Mutating an antibody Fv against a molybdopterin synthase sulfur carrier subunit

The target is the molybdopterin synthase sulfur carrier subunit from Bacteroidota.

Target sequence: MGSVEHKFKVLAFGMIAEKLKTSELELEGIPSTEVLKGYLFQQYPEIKDTKFSISVNRKQVKGDSPIPNEAEVALLPPFSGG

Starting Fv, numbered sequentially along each chain: VH: QVQLQESGPGLVKPSETLSLTCTVSGFSSSKLAIHWVRQAPGKGLEWLGVIHTDGSTTYNTPFTSRLTISVDTSKNQFSLKLSSVTAADTAVYYCAREIPLAFVHWGQGTLVTVSS VL: EIVLTQSPDFQSVTPKEKVTITCRASQSVDLNLHWYQQKPDQSPKLLIKHARYLMDGIPSRFSGSGSGTDFTLTINSLEAEDAATYYCQQSYSTPLTFGQGTKLEIK

The two are predicted to dock like this:
């Protein structure tokens, strides 16, 4: 029970998946979407200039939002496929 | 849950190689990042380096010529070797598990004394 | 290398008082700043990750704030068991670095 790993899945689409070289990541220990963006930019600098939105469990988020355990987080390109 | 345990000799002679093992148990993930951190008596914490389960490493700059961190994934054992030791290397050595990028699980630490 | 400077180095504190410990980074670390508690002869224990996220099992009297270069650990209503040394640690870039520590003692 003590320290519980906070695990979740990140799904990447379009150009984002190409720059990550994967459509799916399993991550843990990242509590919010702002922290997630910082982590991704640090680990994958290629995506810093790529615009994307974030959804958490199929709900688009604006600003910093919590990421629940076992969440599905999607990195979505702009509508025009940018 | 995840447990880490350091083991190795408590006494090492100057100029010789300090060798420690961190055994990791209770984990549920195939990906681990294991860090080594040391603390000289009465002093603060000093990061030595990290190894990932794929074998990739990053070492703190002062140690790049003397430090080797390795992993045996079949045994979930992570090893640290520090060559050419001096009294300045006397410290408690910890292994710690990272969960990006904070040290959530720590071993109890093992004191290594460098003395003739 | 990112240097973390804590203040104060040492503080003697009366129980139930508010304690504030600061950590200043030599360059921005965004939210990649973590706080640890270490009691004598024990391993460090993570209290707060990513500047403000309290770890499970840590009493709510502990809180963290800040981003960029200036960070604060606050203990509201200090208890005797909080006597320990506290460290900040940045994970923005390698080498990972710790502050020099802040020792709290009970008066």
């Amino acid at each position: 029970m003590g320290s519980v790993e906070h695990k979740f899945k990140v799904l990447a689409f379009g150009m984002i998946a190409e720059k990550l070289k994967t459509s799916e990541l399993e991550l843990e220990g990242i509590p919010s979407t702002e922290v997630l963006k910082g982590y991704l930019f640090q680990q994958y600098p290629e995506i810093k200039d790529t615009k994307f939105s974030i959804s958490v469990n199929r709900k688009q988020v604006k600003g910093d939002s919590p990421i629940p355990n076992e969440a599905e987080v999607a990195l979505l390109p702009p509508f025009s496929g940018g | 849950q995840v447990q880490l345990q350091e083991s190795g000799p408590g006494l090492v002679k100057p100029s010789e190689t300090l060798s420690l093992t961190c055994t990791v148990s209770g984990f549920s993930s195939s990906k681990l990042a294991i860090h080594w951190v040391r603390q000289a008596p009465g002093k603060g914490l000093e990061w030595l380096g990290v190894i990932h389960t794929d074998g990739s490493t990053t070492y703190n700059t002062p140690f790049t010529s003397r430090l080797t961190i390795s992993v045996d994934t079949s045994k979930n054992q992570f090893s640290l070797k520090l060559s050419s030791v001096t009294a300045a290397d006397t410290a408690v050595y910890y292994c710690a598990r990272e969960i990006p990028l904070a040290f959530v699980h720590w071993g109890q630490g093992t004191l290594v004394t460098v003395s003739s | 290398e990112i240097v973390l400077t804590q203040s104060p180095d040492f503080q003697s504190v009366t129980p139930k008082e508010k304690v504030t410990i600061t950590c200043r980074a030599s360059q921005s670390v965004d939210l990649n700043l973590h706080w640890y508690q270490q009691k004598p002869d024990q391993s460090p224990k993570l209290l707060i990750k990513h500047a403000r996220y309290l770890m499970d099992g840590i009493p709510s009297r502990f809180s963290g704030s800040g981003s960029g270069t200036d960070f604060t650990l606050t203990i509201n209503s200090l208890e005797a068991e909080d006597a320990a040394t506290y460290y900040c640690q940045q994970s923005y870039s390698t080498p990972l670095t710790f502050g020099q520590g802040t020792k709290l003692e009970i008066k």

All structures and binding outcomes here are a model's predictions, not measurements.

The first mutant has phenylalanine in place of light-chain Tyr53, a CDR-L2 residue that rests on target Pro31 and Ser32 and hydrogen-bonds to Ser32 and Asp64. The mutation is predicted to be neutral, so the starting Fv remains the parent. The ring still meets Pro31, but the hydrogen bonds go, as does the salt bridge from light-chain Arg52 to target Glu34. These polar links seem to add little.

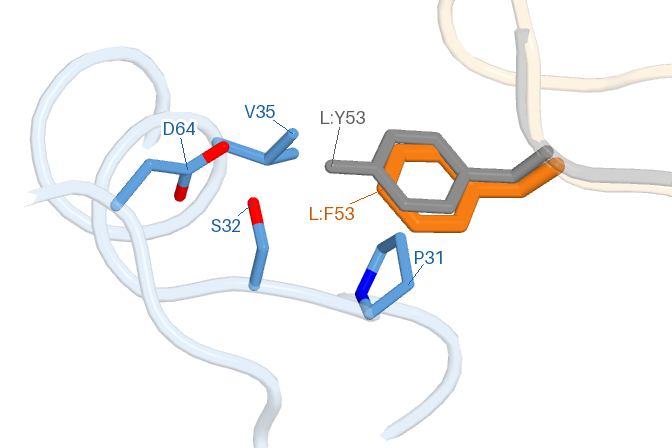
Phenylalanine (orange) in place of light-chain Tyr53 (gray), with target Pro31, Ser32, Val35 and Asp64 (blue). Each close-up shows one of several predicted models, with close polar atoms joined by dashes; the text follows the consensus of the predictions, so the two can differ.

The next mutant pairs that mutation with lysine in place of light-chain Arg52, which forms salt bridges with target Glu34 and Asp64. Predicted binding is about the same, and neither is kept. Lysine reaches only Asp64, while phenylalanine lies on target Pro31 and Ser32, again suggesting that the Glu34 bridge is dispensable.

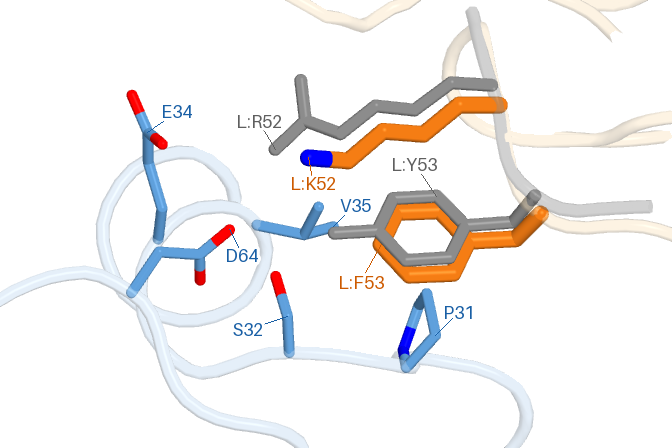
Lysine and phenylalanine in place of light-chain Arg52 and Tyr53, with target Pro31, Ser32, Glu34 and Asp64.

In CDR-L3, isoleucine goes in place of light-chain Tyr92, whose backbone hydrogen-bonds to target Gln42. This is expected to neither help nor hurt, and the parent stays. Light-chain links to target Glu34 and Asp64 drop out elsewhere, but the Gln42 bond survives, probably because it needs no particular side chain.

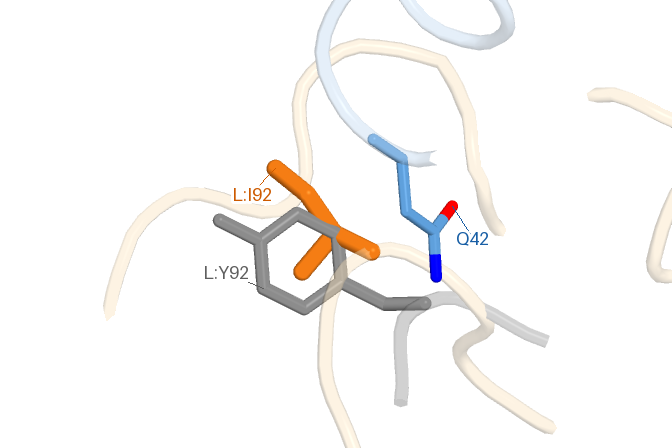
Isoleucine in place of light-chain Tyr92, with target Gln42.

Methionine is tried in place of light-chain His50, which sits against target Pro31 and Val35. The mutation is predicted to impair binding severely and is dropped. The model cannot place this mutant reliably, so there are no new contacts to read. A flexible chain may be a poor substitute for the compact ring.

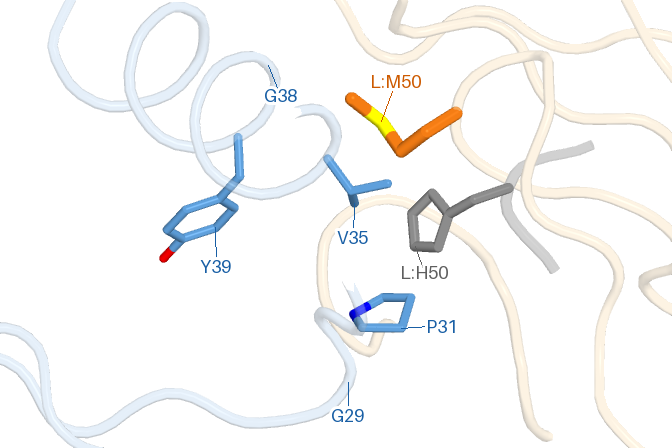
Methionine in place of light-chain His50, with target Gly29, Pro31, Val35 and Tyr39.

Leucine in place of light-chain His50 offers the same target patch a branched hydrocarbon. This mutant is also far less likely to bind, by the model, and histidine stays. Again no dependable complex emerges. Hydrophobicity alone appears insufficient, and histidine's flat shape or polar nitrogens may matter.

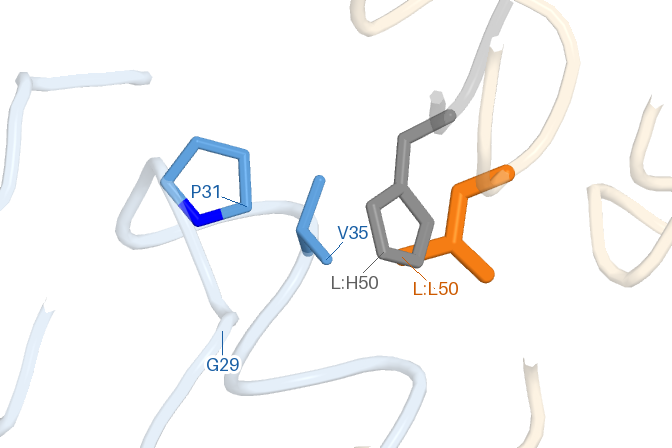
Leucine in place of light-chain His50, with target Gly29, Pro31 and Val35.

In CDR-H3, glutamate goes in place of heavy-chain Val104, which only grazes target Ser3. The mutation is predicted to be neutral and is not kept. Glutamate merely brushes target Val4 and Gly29, so its charge probably remains exposed to water.

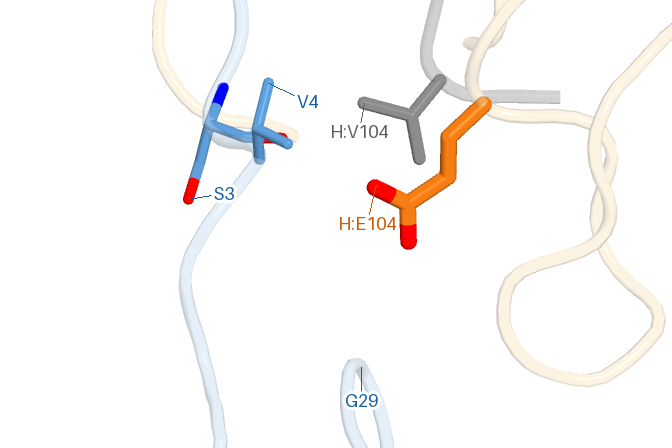
Glutamate in place of heavy-chain Val104, with target Ser3, Val4 and Gly29.

Next comes alanine in place of heavy-chain Pro100, which contacts target Glu28, Ile30 and Tyr39. This is predicted to improve binding, and the mutant becomes the parent. Alanine settles against target Gly29 and Ile30, and heavy-chain Leu101 reaches target Gln42, although light-chain Arg52, Tyr53 and Ser91 lose polar links. A smaller, less constrained residue may let the loop fit more closely.

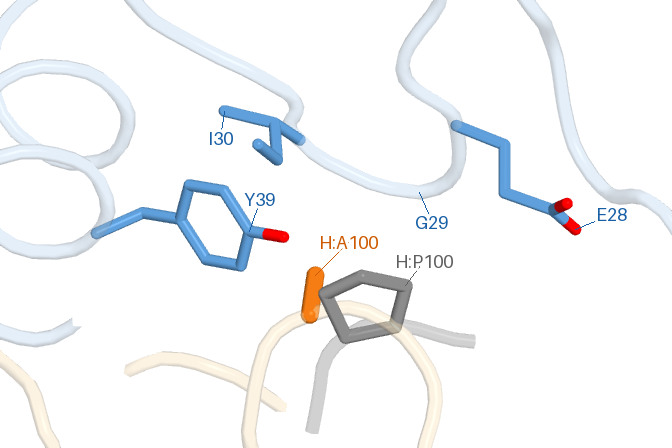
Alanine in place of heavy-chain Pro100, with target Glu28, Gly29, Ile30 and Tyr39.

Valine in place of heavy-chain Ala100 then enlarges the side chain facing target Gly29 and Ile30. It is expected to hurt badly, so alanine is retained. The model finds no convincing bound arrangement. Space is probably tight, with valine's branches projecting where neither alanine nor proline's tied-back ring does.

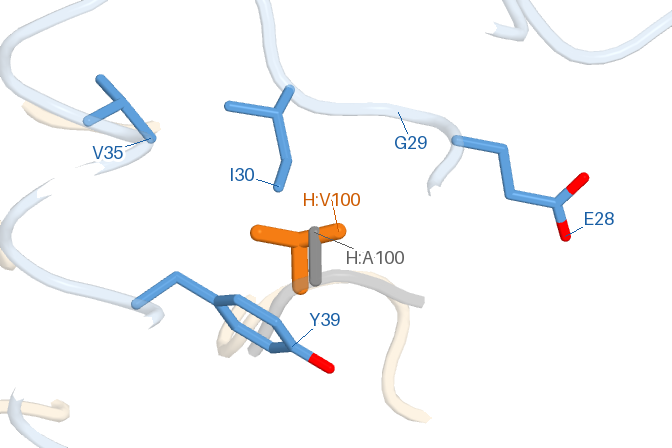
Valine in place of heavy-chain Ala100, with target Glu28, Gly29, Ile30 and Tyr39.

A double mutant has phenylalanine in place of light-chain Tyr53 and arginine in place of light-chain Tyr92. In this parent, Tyr53 rests on target Pro31, and Tyr92 hardly reaches target Gln42. The pair is predicted to be beneficial, and both are carried forward. Phe53 covers target Pro31, Ser32 and Val35, while target Gln42 gains hydrogen bonds with light-chain Asn32 and the backbones of Ser91 and Arg92. These gains may outweigh placing arginine near the like charge of target Lys48. Neither mutation is tested alone in this parent, so neither can take the credit.

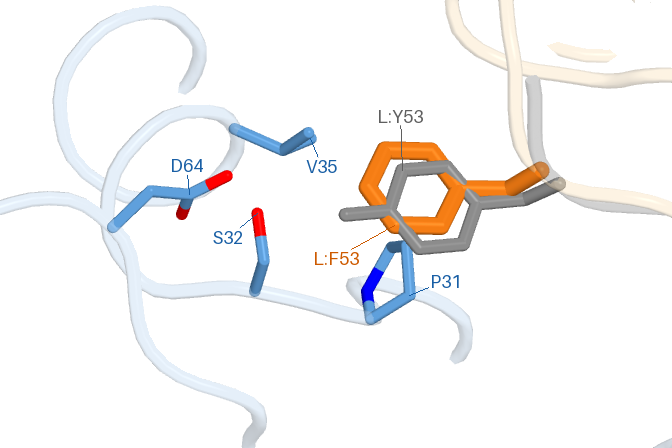
Phenylalanine in place of light-chain Tyr53, with target Pro31, Ser32, Val35 and Asp64.

Leucine now goes in place of light-chain Phe53, the ring over target Pro31, Ser32 and Val35. The mutation is predicted to be strongly deleterious and is discarded. Its docking is too uncertain to interpret, but since tyrosine and phenylalanine both fit here, the patch seems to favor a flat aromatic face.

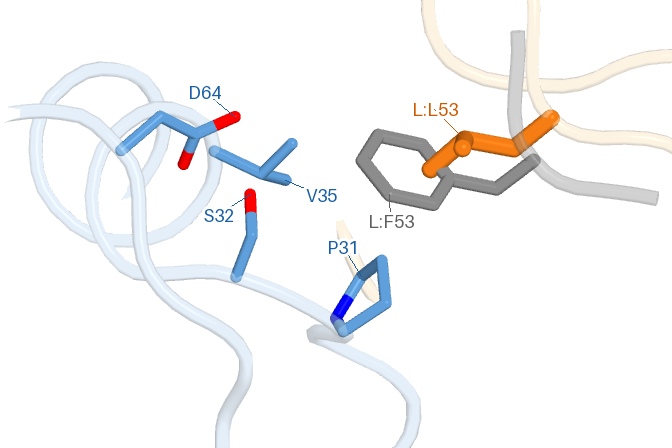
Leucine in place of light-chain Phe53, with target Pro31, Ser32, Val35 and Asp64.

The next mutant has isoleucine in place of heavy-chain Leu101, which leans on Tyr39 in a target helix. By the model, it is much less likely to bind, and the parent stands. Isoleucine loses Tyr39 and only skims target Gln42 and Gln43, while heavy-chain Ala100 leaves target Gly29. Branching nearer the backbone may shift the loop.

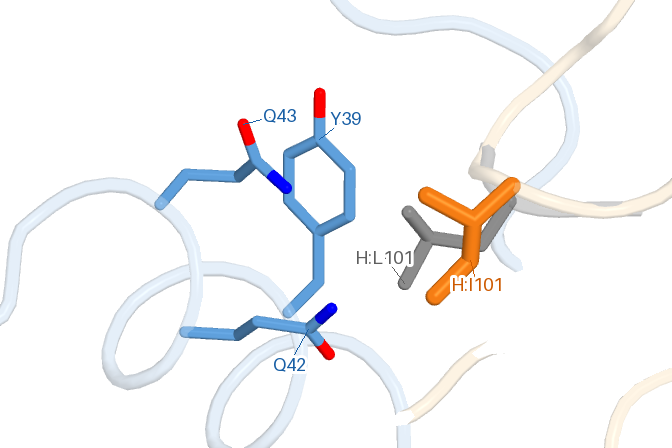
Isoleucine in place of heavy-chain Leu101, with target Tyr39, Gln42 and Gln43.

Phenylalanine in place of heavy-chain Leu101 presents a ring to the same target Tyr39. This is expected to help and gives the new parent. The ring spans target Tyr39, Gln42 and Gln43, and heavy-chain Gln1, Ile99 and Ala100 gain contact with target Met1, Glu5 and Tyr39, respectively. Broader coverage of the helix likely seats the whole loop better.

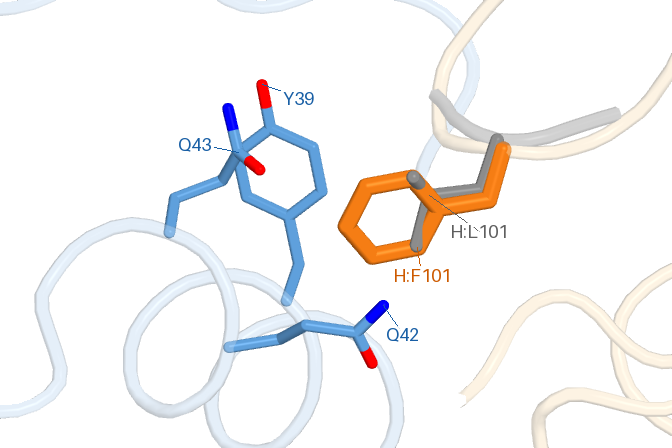
Phenylalanine in place of heavy-chain Leu101, with target Tyr39, Gln42 and Gln43.

Tryptophan is then tried in place of light-chain Leu96, a CDR-L3 residue with no consistent target contact. Binding is predicted to improve, and the mutation joins the parent. Tryptophan makes no lasting target contact either, and heavy-chain Gln1 leaves target Met1, so the contacts do not explain the gain. Support for the neighboring loops is one possibility.

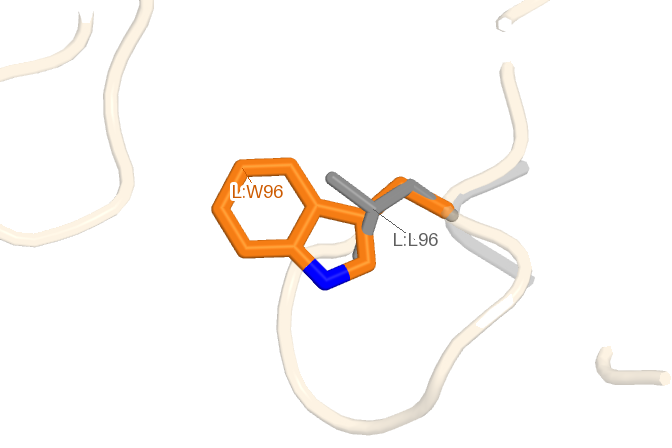
Tryptophan in place of light-chain Leu96.

Valine goes in place of heavy-chain Phe101, which lies across target Tyr39, Gln42 and Gln43. The mutation is predicted to impair binding and is set aside. Valine keeps only Tyr39, and the backbone of light-chain Arg92 loses its bond to target Gln42. The side chain is probably too short to cover the helix.

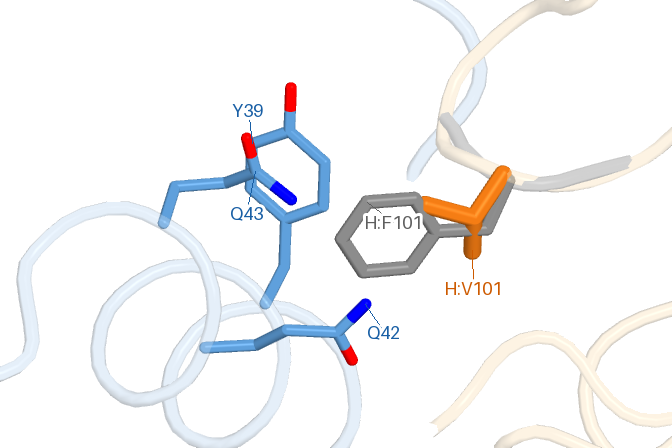
Valine in place of heavy-chain Phe101, with target Tyr39, Gln42 and Gln43.

Another double mutant has tyrosine in place of light-chain Phe53, on target Pro31, Ser32 and Val35, and leucine in place of light-chain Asp56, which brushes target Ser3 and Val4. Together they are expected to hurt, and neither is kept. Tyrosine retains the ring contacts and adds hydrogen bonds to target Ser32 and Asp64, while leucine grazes Val4. The contacts do not account for the loss, and it cannot be assigned to either mutation.

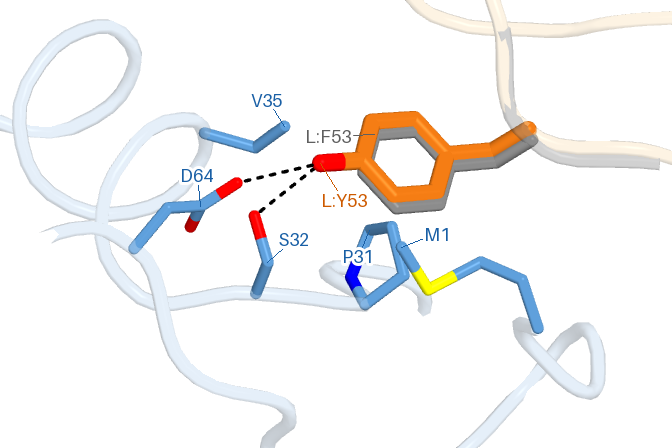
Tyrosine in place of light-chain Phe53, with target Pro31, Ser32, Val35 and Asp64.

In CDR-L1, serine goes in place of light-chain Asn32, which hydrogen-bonds to target Gln42. The mutant is about as likely to bind, by the model, so asparagine stays. The shorter serine scarcely reaches Gln42, suggesting that this bond is worth little more than one to water.

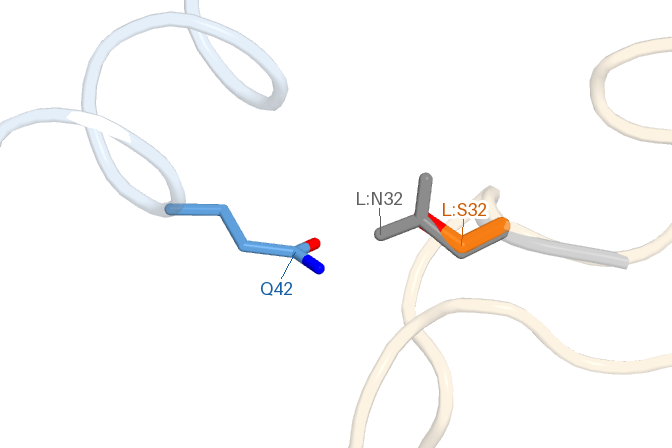
Serine in place of light-chain Asn32, with target Gln42.

Glutamine in place of heavy-chain Phe101 puts an amide where the ring meets target Tyr39, Gln42 and Gln43. This is predicted to be deleterious, and the parent is unchanged. Glutamine hydrogen-bonds to Gln42, but the ring's packing disappears and heavy-chain Ala100 loses target Tyr39. The polar link apparently cannot replace that buried surface.

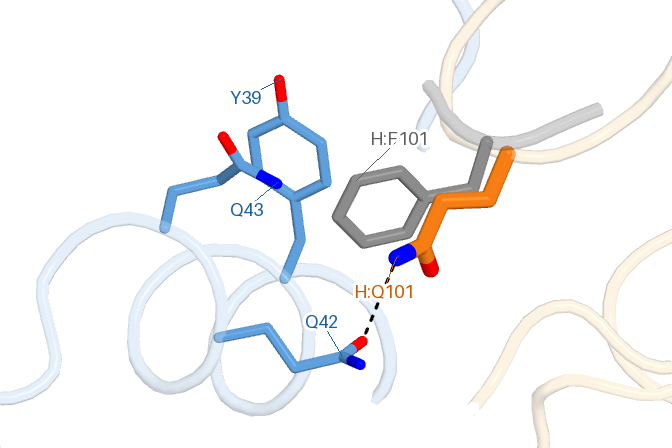
Glutamine in place of heavy-chain Phe101, with target Tyr39, Gln42 and Gln43.

Phenylalanine is tried in place of heavy-chain Val104, which in this parent rests against target Glu5. The mutant is less likely to bind, by the model, and valine stays. The ring only skims target Gly29, heavy-chain Ile99 loses target Glu5, and light-chain Lys49 loses its hydrogen bond to the Gly29 backbone. Since an earlier parent tolerates glutamate here, the ring's bulk may be what disturbs these neighbors.

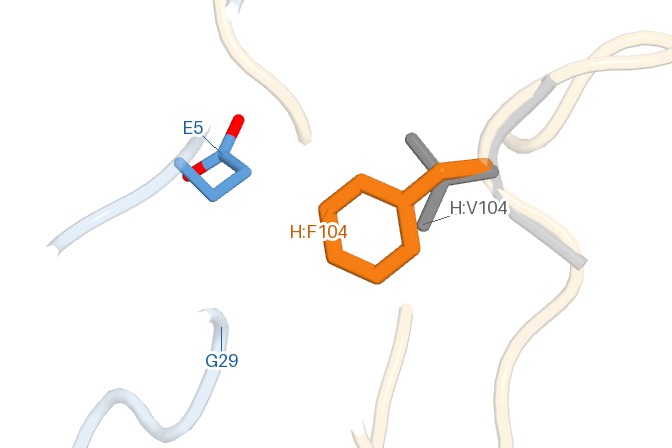
Phenylalanine in place of heavy-chain Val104, with target Glu5 and Gly29.

The best design of the series carries heavy-chain Ala100 and Phe101 with light-chain Phe53, Arg92 and Trp96. By the model, it is far more likely to bind than the starting Fv, and its interface is predicted with confidence.

Final Fv: VH: QVQLQESGPGLVKPSETLSLTCTVSGFSSSKLAIHWVRQAPGKGLEWLGVIHTDGSTTYNTPFTSRLTISVDTSKNQFSLKLSSVTAADTAVYYCAREIAFAFVHWGQGTLVTVSS VL: EIVLTQSPDFQSVTPKEKVTITCRASQSVDLNLHWYQQKPDQSPKLLIKHARFLMDGIPSRFSGSGSGTDFTLTINSLEAEDAATYYCQQSRSTPWTFGQGTKLEIK

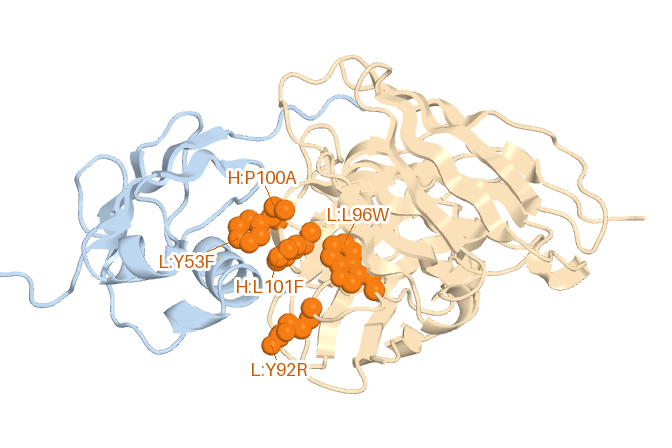
The final complex, with the target pale blue, the Fv pale orange and side chains that differ from the start as orange spheres.

Against this target, the predictions favor close, shape-matched packing along the stretch from Glu28 to Gln43. On the heavy chain, that means a small alanine at 100 against target Gly29 and Ile30, and phenylalanine at 101 across target Tyr39, Gln42 and Gln43. On the light chain, it means histidine at 50 and an aromatic ring at 53 around target Pro31 and Val35. Light-chain Phe53 and Arg92 are favored as a pair, and Trp96 is favored without steadily touching the target.

Polar contacts surround this core. Heavy-chain Ser28 and Arg97 meet target Lys7 and Glu28, and light-chain Lys49 meets target Glu5 and Gly29, though no mutant tests these positions. The links from light-chain Arg52 to target Glu34 and from light-chain Asn32 to target Gln42 appear optional. The predictions argue against methionine or leucine at light-chain 50, leucine at light-chain 53, valine at heavy-chain 100, isoleucine, valine or glutamine at heavy-chain 101, and a bulky ring at heavy-chain 104.